# Supplementary Note: Substitutions in a Minibinder Against a Polyketide Cyclase

The target is a polyketide cyclase from Chloroflexota; the sequence used may be one domain of it.

Target sequence: MYHFIVKKIIKQGFRDLSAGDYEAVLKRFARDIHFVFEGQHALGSELHSLDAVRLWFQRVLRIFPGLKFNVVQIVVSGWPWNTVVVSRLQVNAVLKNGQPYQNSLIQIVRLRWGRVVDDYLLENIQKLSAALAQQAQSGIDEAVATPICD

Starting binder sequence, 92 residues: MSASSSSSGSSSEEQQQLQQLLRRELLRNAKRAKRLVLRFRREEREERRARRAARRDDDDDDDDDEEEEEEDREDARIIDAIFKMIDDLANS

Predicted complex (target, then binder):
């Protein structure tokens, strides 16, 4: 029962993000969130505040408008006070030059009483870096901006 | 940069070197993900043990041993899932 509810929460978060509603996603985040997106690029960050994470979501949606997520697999372990979730997702967007962008994303989340306290994200870094370079060539300068930090 | 002239045979060698670097980075990220999940799981077990100790005085050592073995199997399952997902990510 509980793990099924957790899977629904995770799936709803990615549906909200695919609709561009990052504020609905942030409502589940703890104020002391630890947020990591792997890589040395404009989206690579290790953040410790909701304000910084909001800026990060705003950035990713400016770089990849219309970004879509499809949940492929979710593994849940633990209890309501400390739940670990590992997910694999397909990521899709259309770049400014009209070309499709596809990637895979792994997410590791820790939930405490329904709030996200840790969020660790890893994409195929070669594919993401190439997509960021293409978006910058198309005039989206933020795709090569300095990473957000707090 | 540069290099239209490197798009030939040198390109193949450079491509192999780049692939090796990317695989090392993915392996590093896999190890970081493994350590992260194991830390989360260890903290959960410690919290559970502390709650149990605060409730009672003791002595459920046999129950703790069986529970620990089950948790070790659960940890192994999660780690296996992570490594399979990272393999899929590398081949995507």
């Amino acid at each position: 029962m509980y793990h099924f509810i957790v899977k629904k929460i995770i799936k709803q978060g990615f549906r909200d993000l695919s609709a561009g509603d990052y504020e609905a996603v942030l409502k589940r985040f703890a104020r002391d969130i630890h947020f990591v997106f792997e890589g040395q690029h404009a989206l690579g960050s290790e953040l410790h505040s909701l304000d910084a994470v909001r800026l990060w979501f705003q950035r990713v949606l400016r770089i990849f408008p219309g970004l879509k997520f499809n949940v492929v697999q979710i593994v849940v372990s633990g209890w309501p006070w400390n739940t670990v979730v590992v997910s694999r997702l397909q990521v899709n967007a259309v770049l400014k030059n009209g070309q499709p962008y596809q990637n895979s994303l792994i997410q590791i989340v820790r939930l405490r009483w329904g709030r996200v306290v840790d969020d660790y994200l890893l994409e195929n870094i070669q594919k993401l870096s190439a997509a960021l370079a293409q978006q910058a060539q198309s005039g989206i300068d933020e795709a090569v901006a300095t990473p957000i930090c707090d | 940069m540069s290099a239209s002239s490197s798009s030939s045979g040198s390109s193949s060698e450079e491509q192999q070197q780049l692939q090796q670097l990317l695989r090392r980075e993915l392996l590093r990220n896999a190890k970081r993900a493994k350590r992260l999940v194991l830390r989360f799981r260890r903290e959960e077990r410690e919290e559970r043990r502390a709650r149990r100790a605060a409730r009672r005085d003791d002595d459920d050592d046999d129950d703790d041993d069986e529970e620990e073995e089950e948790e070790d199997r659960e940890d192994a399952r999660i780690i296996d899932a992570i490594f399979k997902m990272i393999d899929d990510l590398a081949n995507s």

All structures and binding outcomes described here are computational estimates derived from predicted interfaces; none has been measured.

## Helix 1 center and the end of helix 2

Round 1 combines three substitutions in helix 1 of the binder: N29W, R32M and L36F. In the parent sequence, N29 packs against the target's E38 and L122, R32 forms salt bridges with the target's E38 and E46, and L36 rests on the target's Y120. Introduced together into this binder, they are predicted to be a large setback for binding, and the parent sequence stays. The variant's pose is too uncertain to read new contacts. R32M removes a positive charge that faces two acids, which probably hurts, but the three effects cannot be separated.

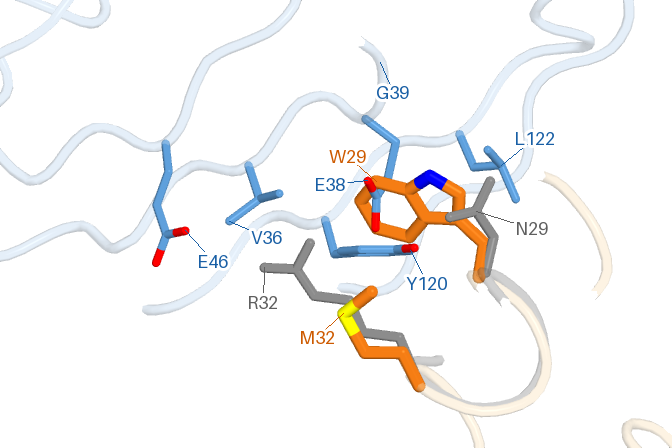
Close-up of N29W and R32M near the target's E38, E46, Y120 and L122, with the old side chains gray, the new ones orange, the target's residues blue, and the variant laid onto the earlier design's pose. These views use one predicted model apiece and draw its polar contacts as dashes; some don't hold up in repeat predictions, and the text doesn't count them.

Round 2 joins A33V and R48E in helix 1 with A90R in helix 2. A33 only grazes the target's I108 and Y120, R48 packs on the target's W81, and A90 has no lasting contact. Regarding the target, the triple variant is predicted to be a far worse binder than the parent sequence, which is kept. No reliable pose shows where the new side chains go. R48E reverses a charge and A90R adds one, yet the old contacts do not reveal which substitution matters most.

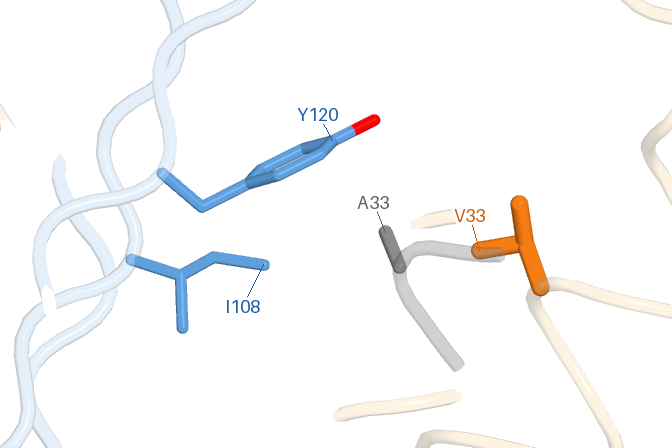
Close-up of A33V beside the target's I108 and Y120, with the variant laid onto the earlier design's pose.

Round 3 tests L36I and E44L in helix 1 with L89K near the end of helix 2. L36 packs on the target's Y120. E44 hydrogen-bonds to the target's W81 and packs on N82. L89 covers the target's S104, I106, L122, E123 and N124, and its backbone hydrogen-bonds to N124. It seems from the predictions that this trio, when placed in the parent sequence, is strongly unfavorable to binding, so it is dropped. The new contacts cannot be trusted. A likely contributor is L89K, which puts a charge where a nonpolar side chain met I106 and L122.

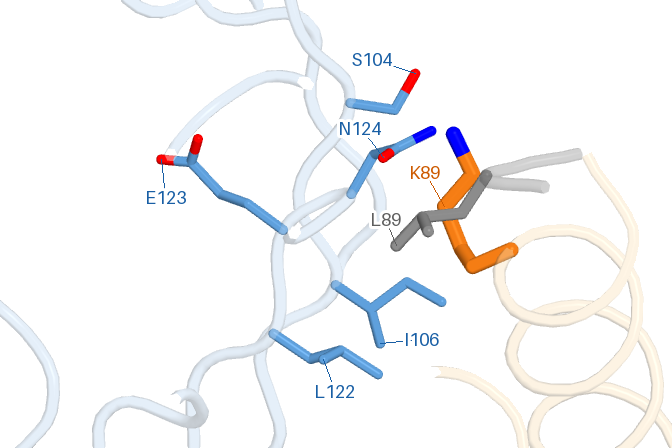
Close-up of L89K with the target's S104, I106, L122, E123 and N124.

Round 4 pairs L89K with E25Y, early in helix 1, and I82L in helix 2. E25 packs on the target's I125, I82 on its V86, and L89 makes the broad contact described above. Under these three substitutions, the predicted affinity of this binder moves sharply downward, and the parent sequence is unchanged. The model again settles on no dependable pose. Loss of the nonpolar side chain at 89 may contribute here too, though E25Y and I82L are not excluded as causes.

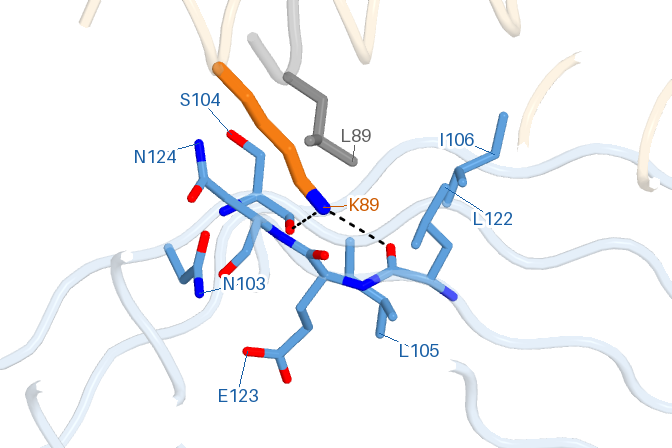
Close-up of L89K with nearby target residues including S104, I106, L122 and N124.

## The charged face of helix 1

Round 5 makes one substitution, R51L, in helix 1, where R51 packs on the target's W81. Note on R51L: predicted binding stays put, and the parent sequence is retained. L51 has no steady contact with the target, while the binder's E47 gains a hydrogen bond to the target's N82. The contact between R51 and W81 therefore appears to be dispensable.

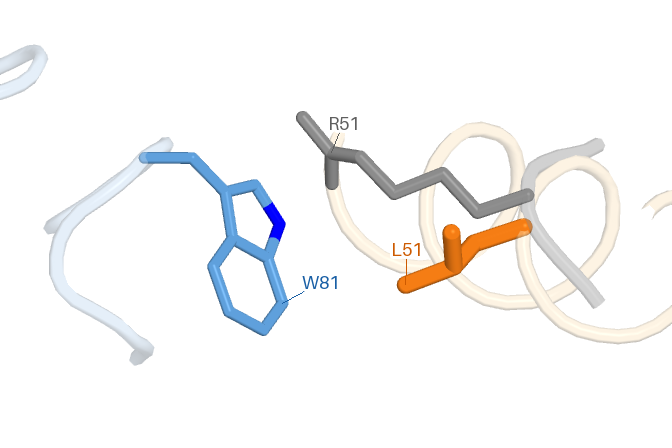
Close-up of R51L beside the target's W81.

Round 6 tests E43Q alone. E43, in helix 1, forms a salt bridge with the target's R110. Relative to the parent sequence, E43Q is predicted to make the binder a poorer binder of the target, by a plain margin, and it is not carried forward. Q43 still hydrogen-bonds to R110, and the binder's R39 no longer sits close to that same arginine. The likely cost is the lost negative charge, since glutamine is almost the same size.

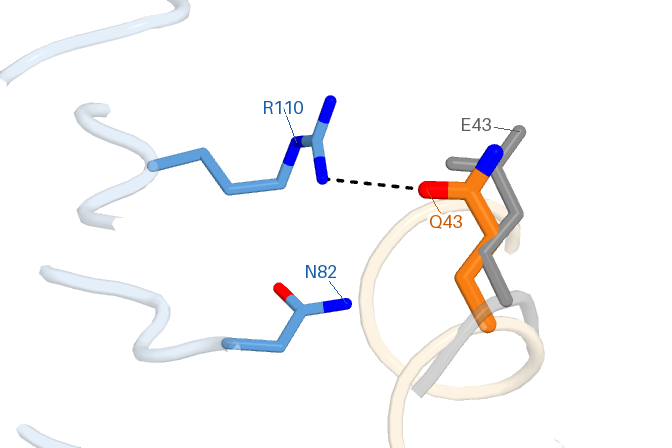
Close-up of E43Q with the target's N82 and R110.

Round 7 combines E43D and E47Q in helix 1 with E74M in helix 2. E43 and E47 form salt bridges with the target's R110 and R112, respectively, and E74 hydrogen-bonds to and packs on the target's S77. Introduced as a set into this binder, these substitutions are predicted to be a large setback for binding, and the parent sequence remains. Their new contacts are unresolved. E47Q gives up a charge opposite R112 and E74M gives up a polar partner for S77; either could contribute, as could the shorter acid at 43.

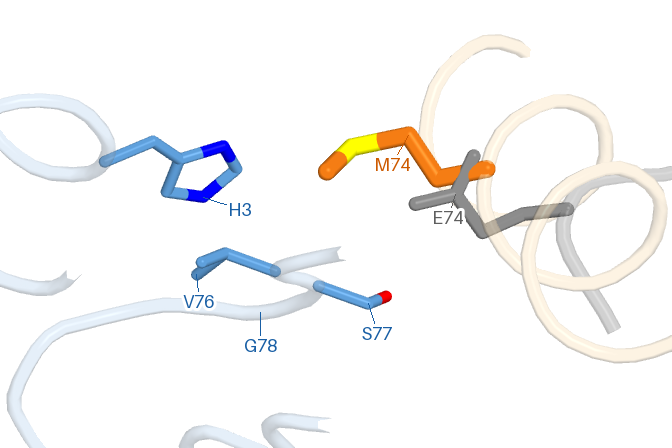
Close-up of E74M with the target's H3, V76, S77 and G78.

Round 8 brings together R32A and R41Y in helix 1 and L89Y in helix 2. R32 pairs with the target's E38 and E46, R41 hydrogen-bonds to S77 and packs on V84, and L89 spans the target's S104, I106, L122, E123 and N124. Regarding the target, this variant is predicted to be a far worse binder than the parent sequence, which stands. No trustworthy pose emerges. R32A removes the charge that pairs with the two acids, a plausible part of the loss, but R41Y and L89Y cannot be judged separately.

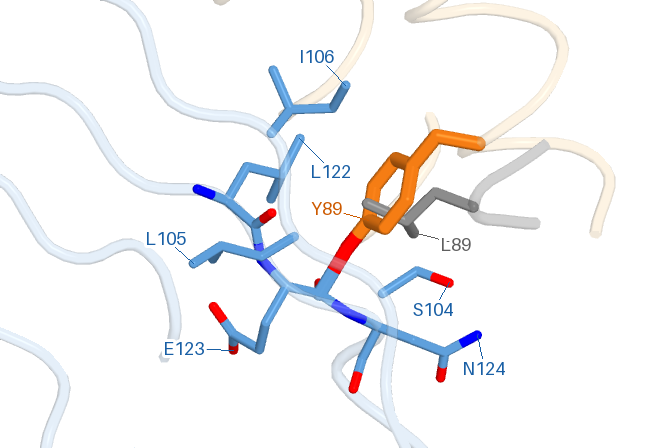
Close-up of L89Y with the target's S104, L105, I106, L122, E123 and N124.

Round 9 returns to position 25 with E25K alone; E25 packs on the target's I125. It seems from the predictions that E25K, when placed in the parent sequence, is strongly unfavorable to binding, and it is set aside. The placement of K25 is unclear. The substitution reverses a charge, which may matter, but the one contact with I125 does not explain so large a drop.

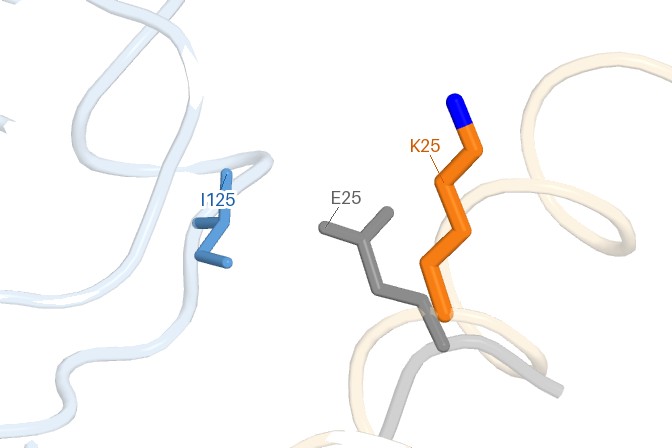
Close-up of E25K beside the target's I125.

Round 10 combines E47Q in helix 1 with I78L and L89K in helix 2. E47 pairs with the target's R112, I78 packs on its S77, and L89 holds its wide contact around I106 and L122. Under this combination, the predicted affinity moves sharply downward, leaving the parent sequence in place. The new interface cannot be read with confidence. Lost charge at 47 and added charge at 89 are both reasonable suspects, while I78L is a mild change between nonpolar side chains.

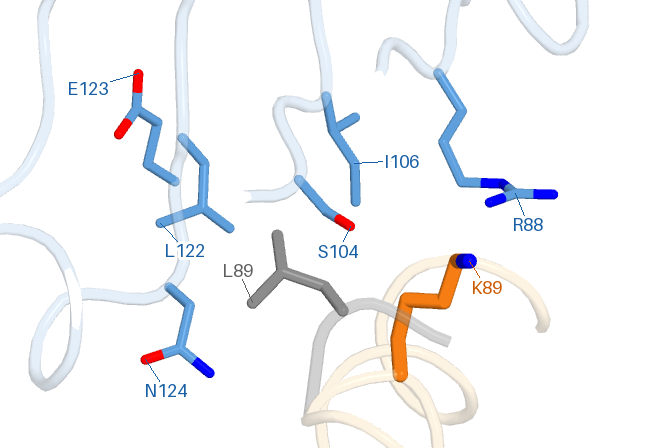
Close-up of L89K with the target's R88, S104, I106, L122, E123 and N124, with the variant laid onto the earlier design's pose.

## Helix 1 against the central strands

Round 11 changes L36 alone, as L36Q; L36 packs on the target's Y120. Note on L36Q: predicted binding goes down by a large margin, and the substitution is rejected. Q36 still touches Y120, and the binder's R39 gains a salt bridge with the target's D118, but V37 loses V84, R51 loses W81 and M85 loses S87. A polar amide is probably a poor replacement for a nonpolar side chain here.

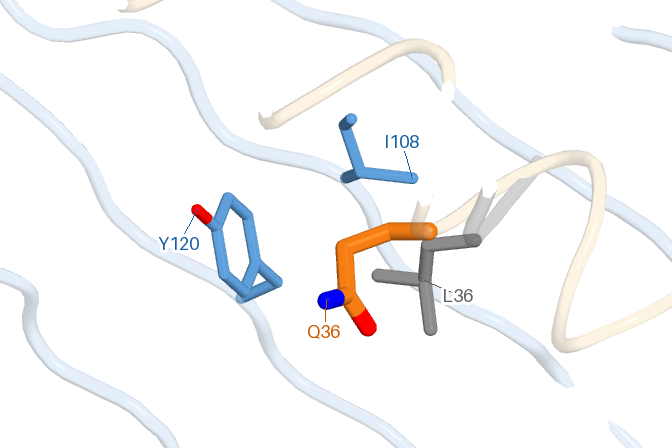
Close-up of L36Q with the target's I108 and Y120.

Round 12 tests F40E. F40, in helix 1, packs on the target's V84, R110 and D118. Relative to the parent sequence, F40E is predicted to make the binder a far poorer binder of the target, and it is discarded. E40 has no well-defined position. The likely problem is a negative charge replacing a nonpolar ring near V84 and the acidic D118.

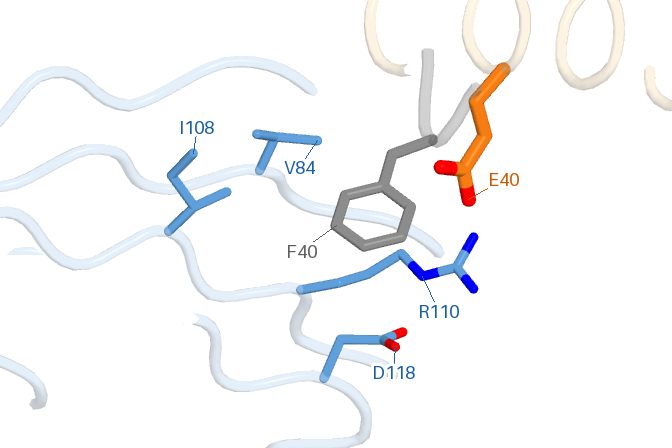
Close-up of F40E with the target's V84, I108, R110 and D118, with the variant laid onto the earlier design's pose.

Round 13 tests E44Q, in helix 1, where E44 hydrogen-bonds to the target's W81 and packs on N82. Introduced into this binder, E44Q is predicted to be a large improvement for binding, and it becomes part of the parent sequence. Q44 hydrogen-bonds to the S77 side chain and to the backbone of S77 and N82, and packs on W79, N82 and V84. Elsewhere, the binder's R32 loses its salt bridge with E46 and E74 its hydrogen bond to S77. Removing the charge while keeping a polar side chain of similar size probably suits this site.

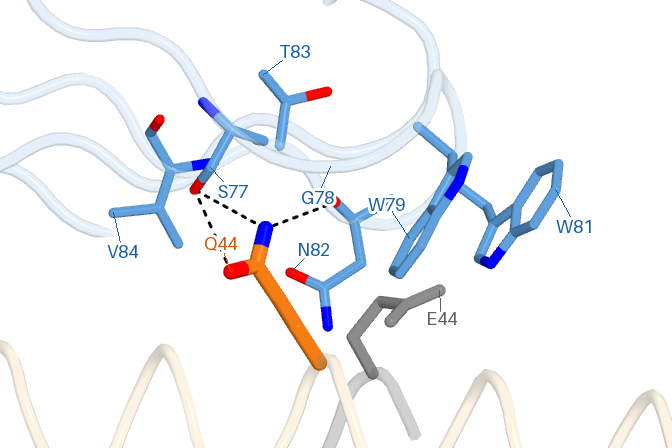
Close-up of E44Q with the target's S77, W79, W81, N82 and V84.

Round 14 revisits position 40 with F40L, now in the E44Q background, where F40 packs on the target's V84, I108, R110 and D118. Regarding the target, the F40L variant is predicted to be about as good a binder as the parent sequence, which is kept. L40 touches only V84. A nonpolar side chain seems to be enough here, even without the aromatic ring.

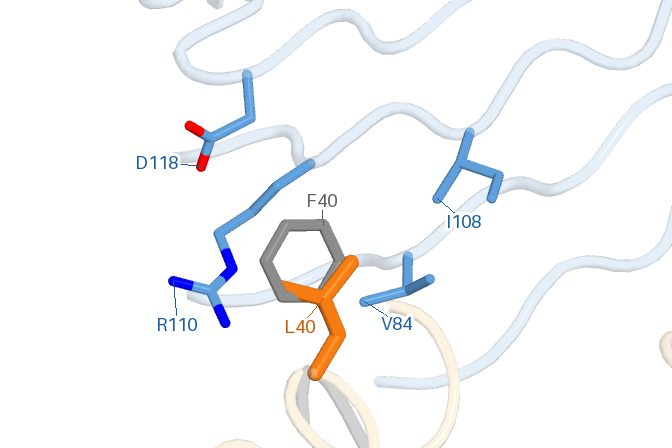
Close-up of F40L with the target's V84, I108, R110 and D118.

## Helix 2 and the S77–N82 region

Round 15 isolates position 89 with L89R. L89 packs on the target's S104, L105, I106, L122 and E123. It seems from the predictions that L89R, when placed in the parent sequence, is unfavorable to binding, by a plain margin, and it is not kept. R89 hydrogen-bonds to S104 but lies close to the target's R88, a like charge. That repulsion, together with the lost nonpolar contact, probably outweighs the new hydrogen bond.

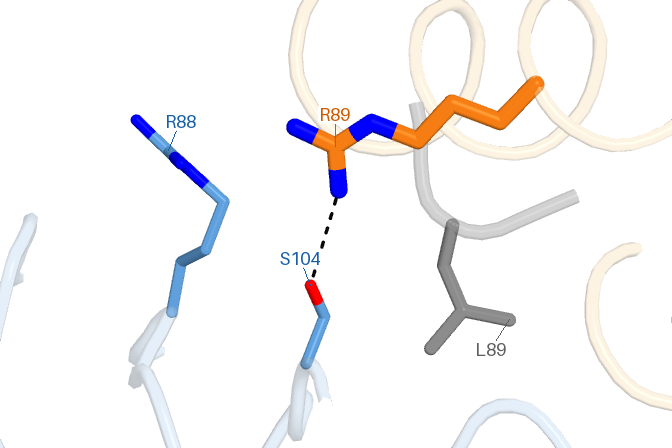
Close-up of L89R with the target's R88 and S104, with the old binder laid onto the new pose.

Round 16 combines R41Y and Q44T in helix 1 with E71Y in helix 2. R41 hydrogen-bonds to and packs on the target's S77, Q44 holds the S77, W79, N82 and V84 contacts described above, and E71 has no steady contact. Under these three substitutions, the predicted affinity of this binder moves plainly upward, and all three are carried forward. Y41 keeps the hydrogen bond to S77 and also packs on V84; T44 gives up S77 but packs on W79 and N82 and hydrogen-bonds to N82; Y71 packs on W79. The added aromatic contact at 71 may help, but the gain belongs to the set.

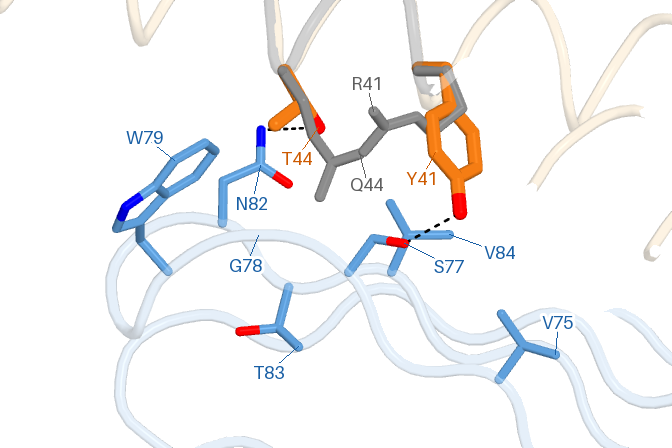
Close-up of Q44T and R41Y with the target's V75, S77, W79, N82 and V84.

## The resulting complex

The best design carries R41Y, E44T and E71Y relative to the starting sequence, and is predicted to bind far better than it.

Final binder sequence: MSASSSSSGSSSEEQQQLQQLLRRELLRNAKRAKRLVLRFYRETREERRARRAARRDDDDDDDDDEEEEEYDREDARIIDAIFKMIDDLANS

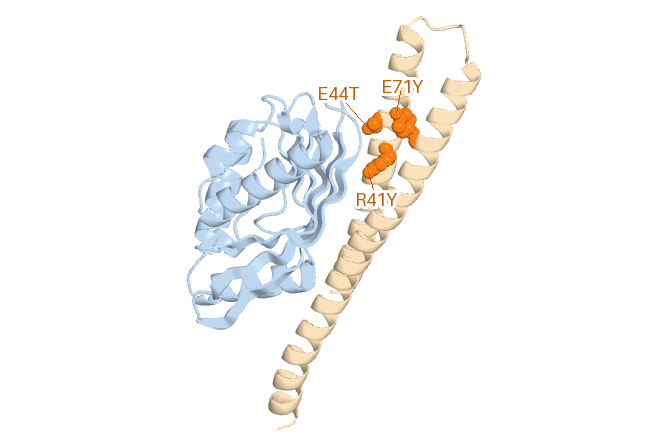
The whole final complex, with the target pale blue, the binder pale orange, and the side chains that differ from the starting design shown as orange spheres.

## What this target wants from a binder

The predictions favor a nonpolar core on the binder. Position 36 should stay nonpolar: L36Q alone costs a great deal, while L36I and L36F were seen only in failing combinations. Position 40 accepts phenylalanine or leucine but not glutamate. Position 89 favors leucine against the target's I106 and L122; arginine alone is worse, and lysine and tyrosine appear only in poor combinations.

Around this core, charge should match the target. An acid at 43 suits R110, and glutamate is the safest choice, since the shorter aspartate was never tested alone. Glutamate at 47 facing R112 and arginine at 32 facing E38 look worth keeping, though their replacements were always mixed with other changes. Lysine at 25 is best avoided, for reasons the contacts leave open. Position 51 is more tolerant.

Near S77, W79 and N82, the predictions favor a neutral polar side chain at 44: glutamine helps on its own, and threonine works alongside tyrosines at 41 and 71. Those tyrosines are promising only as part of that set, since R41Y also appeared in a failing combination before position 44 was changed.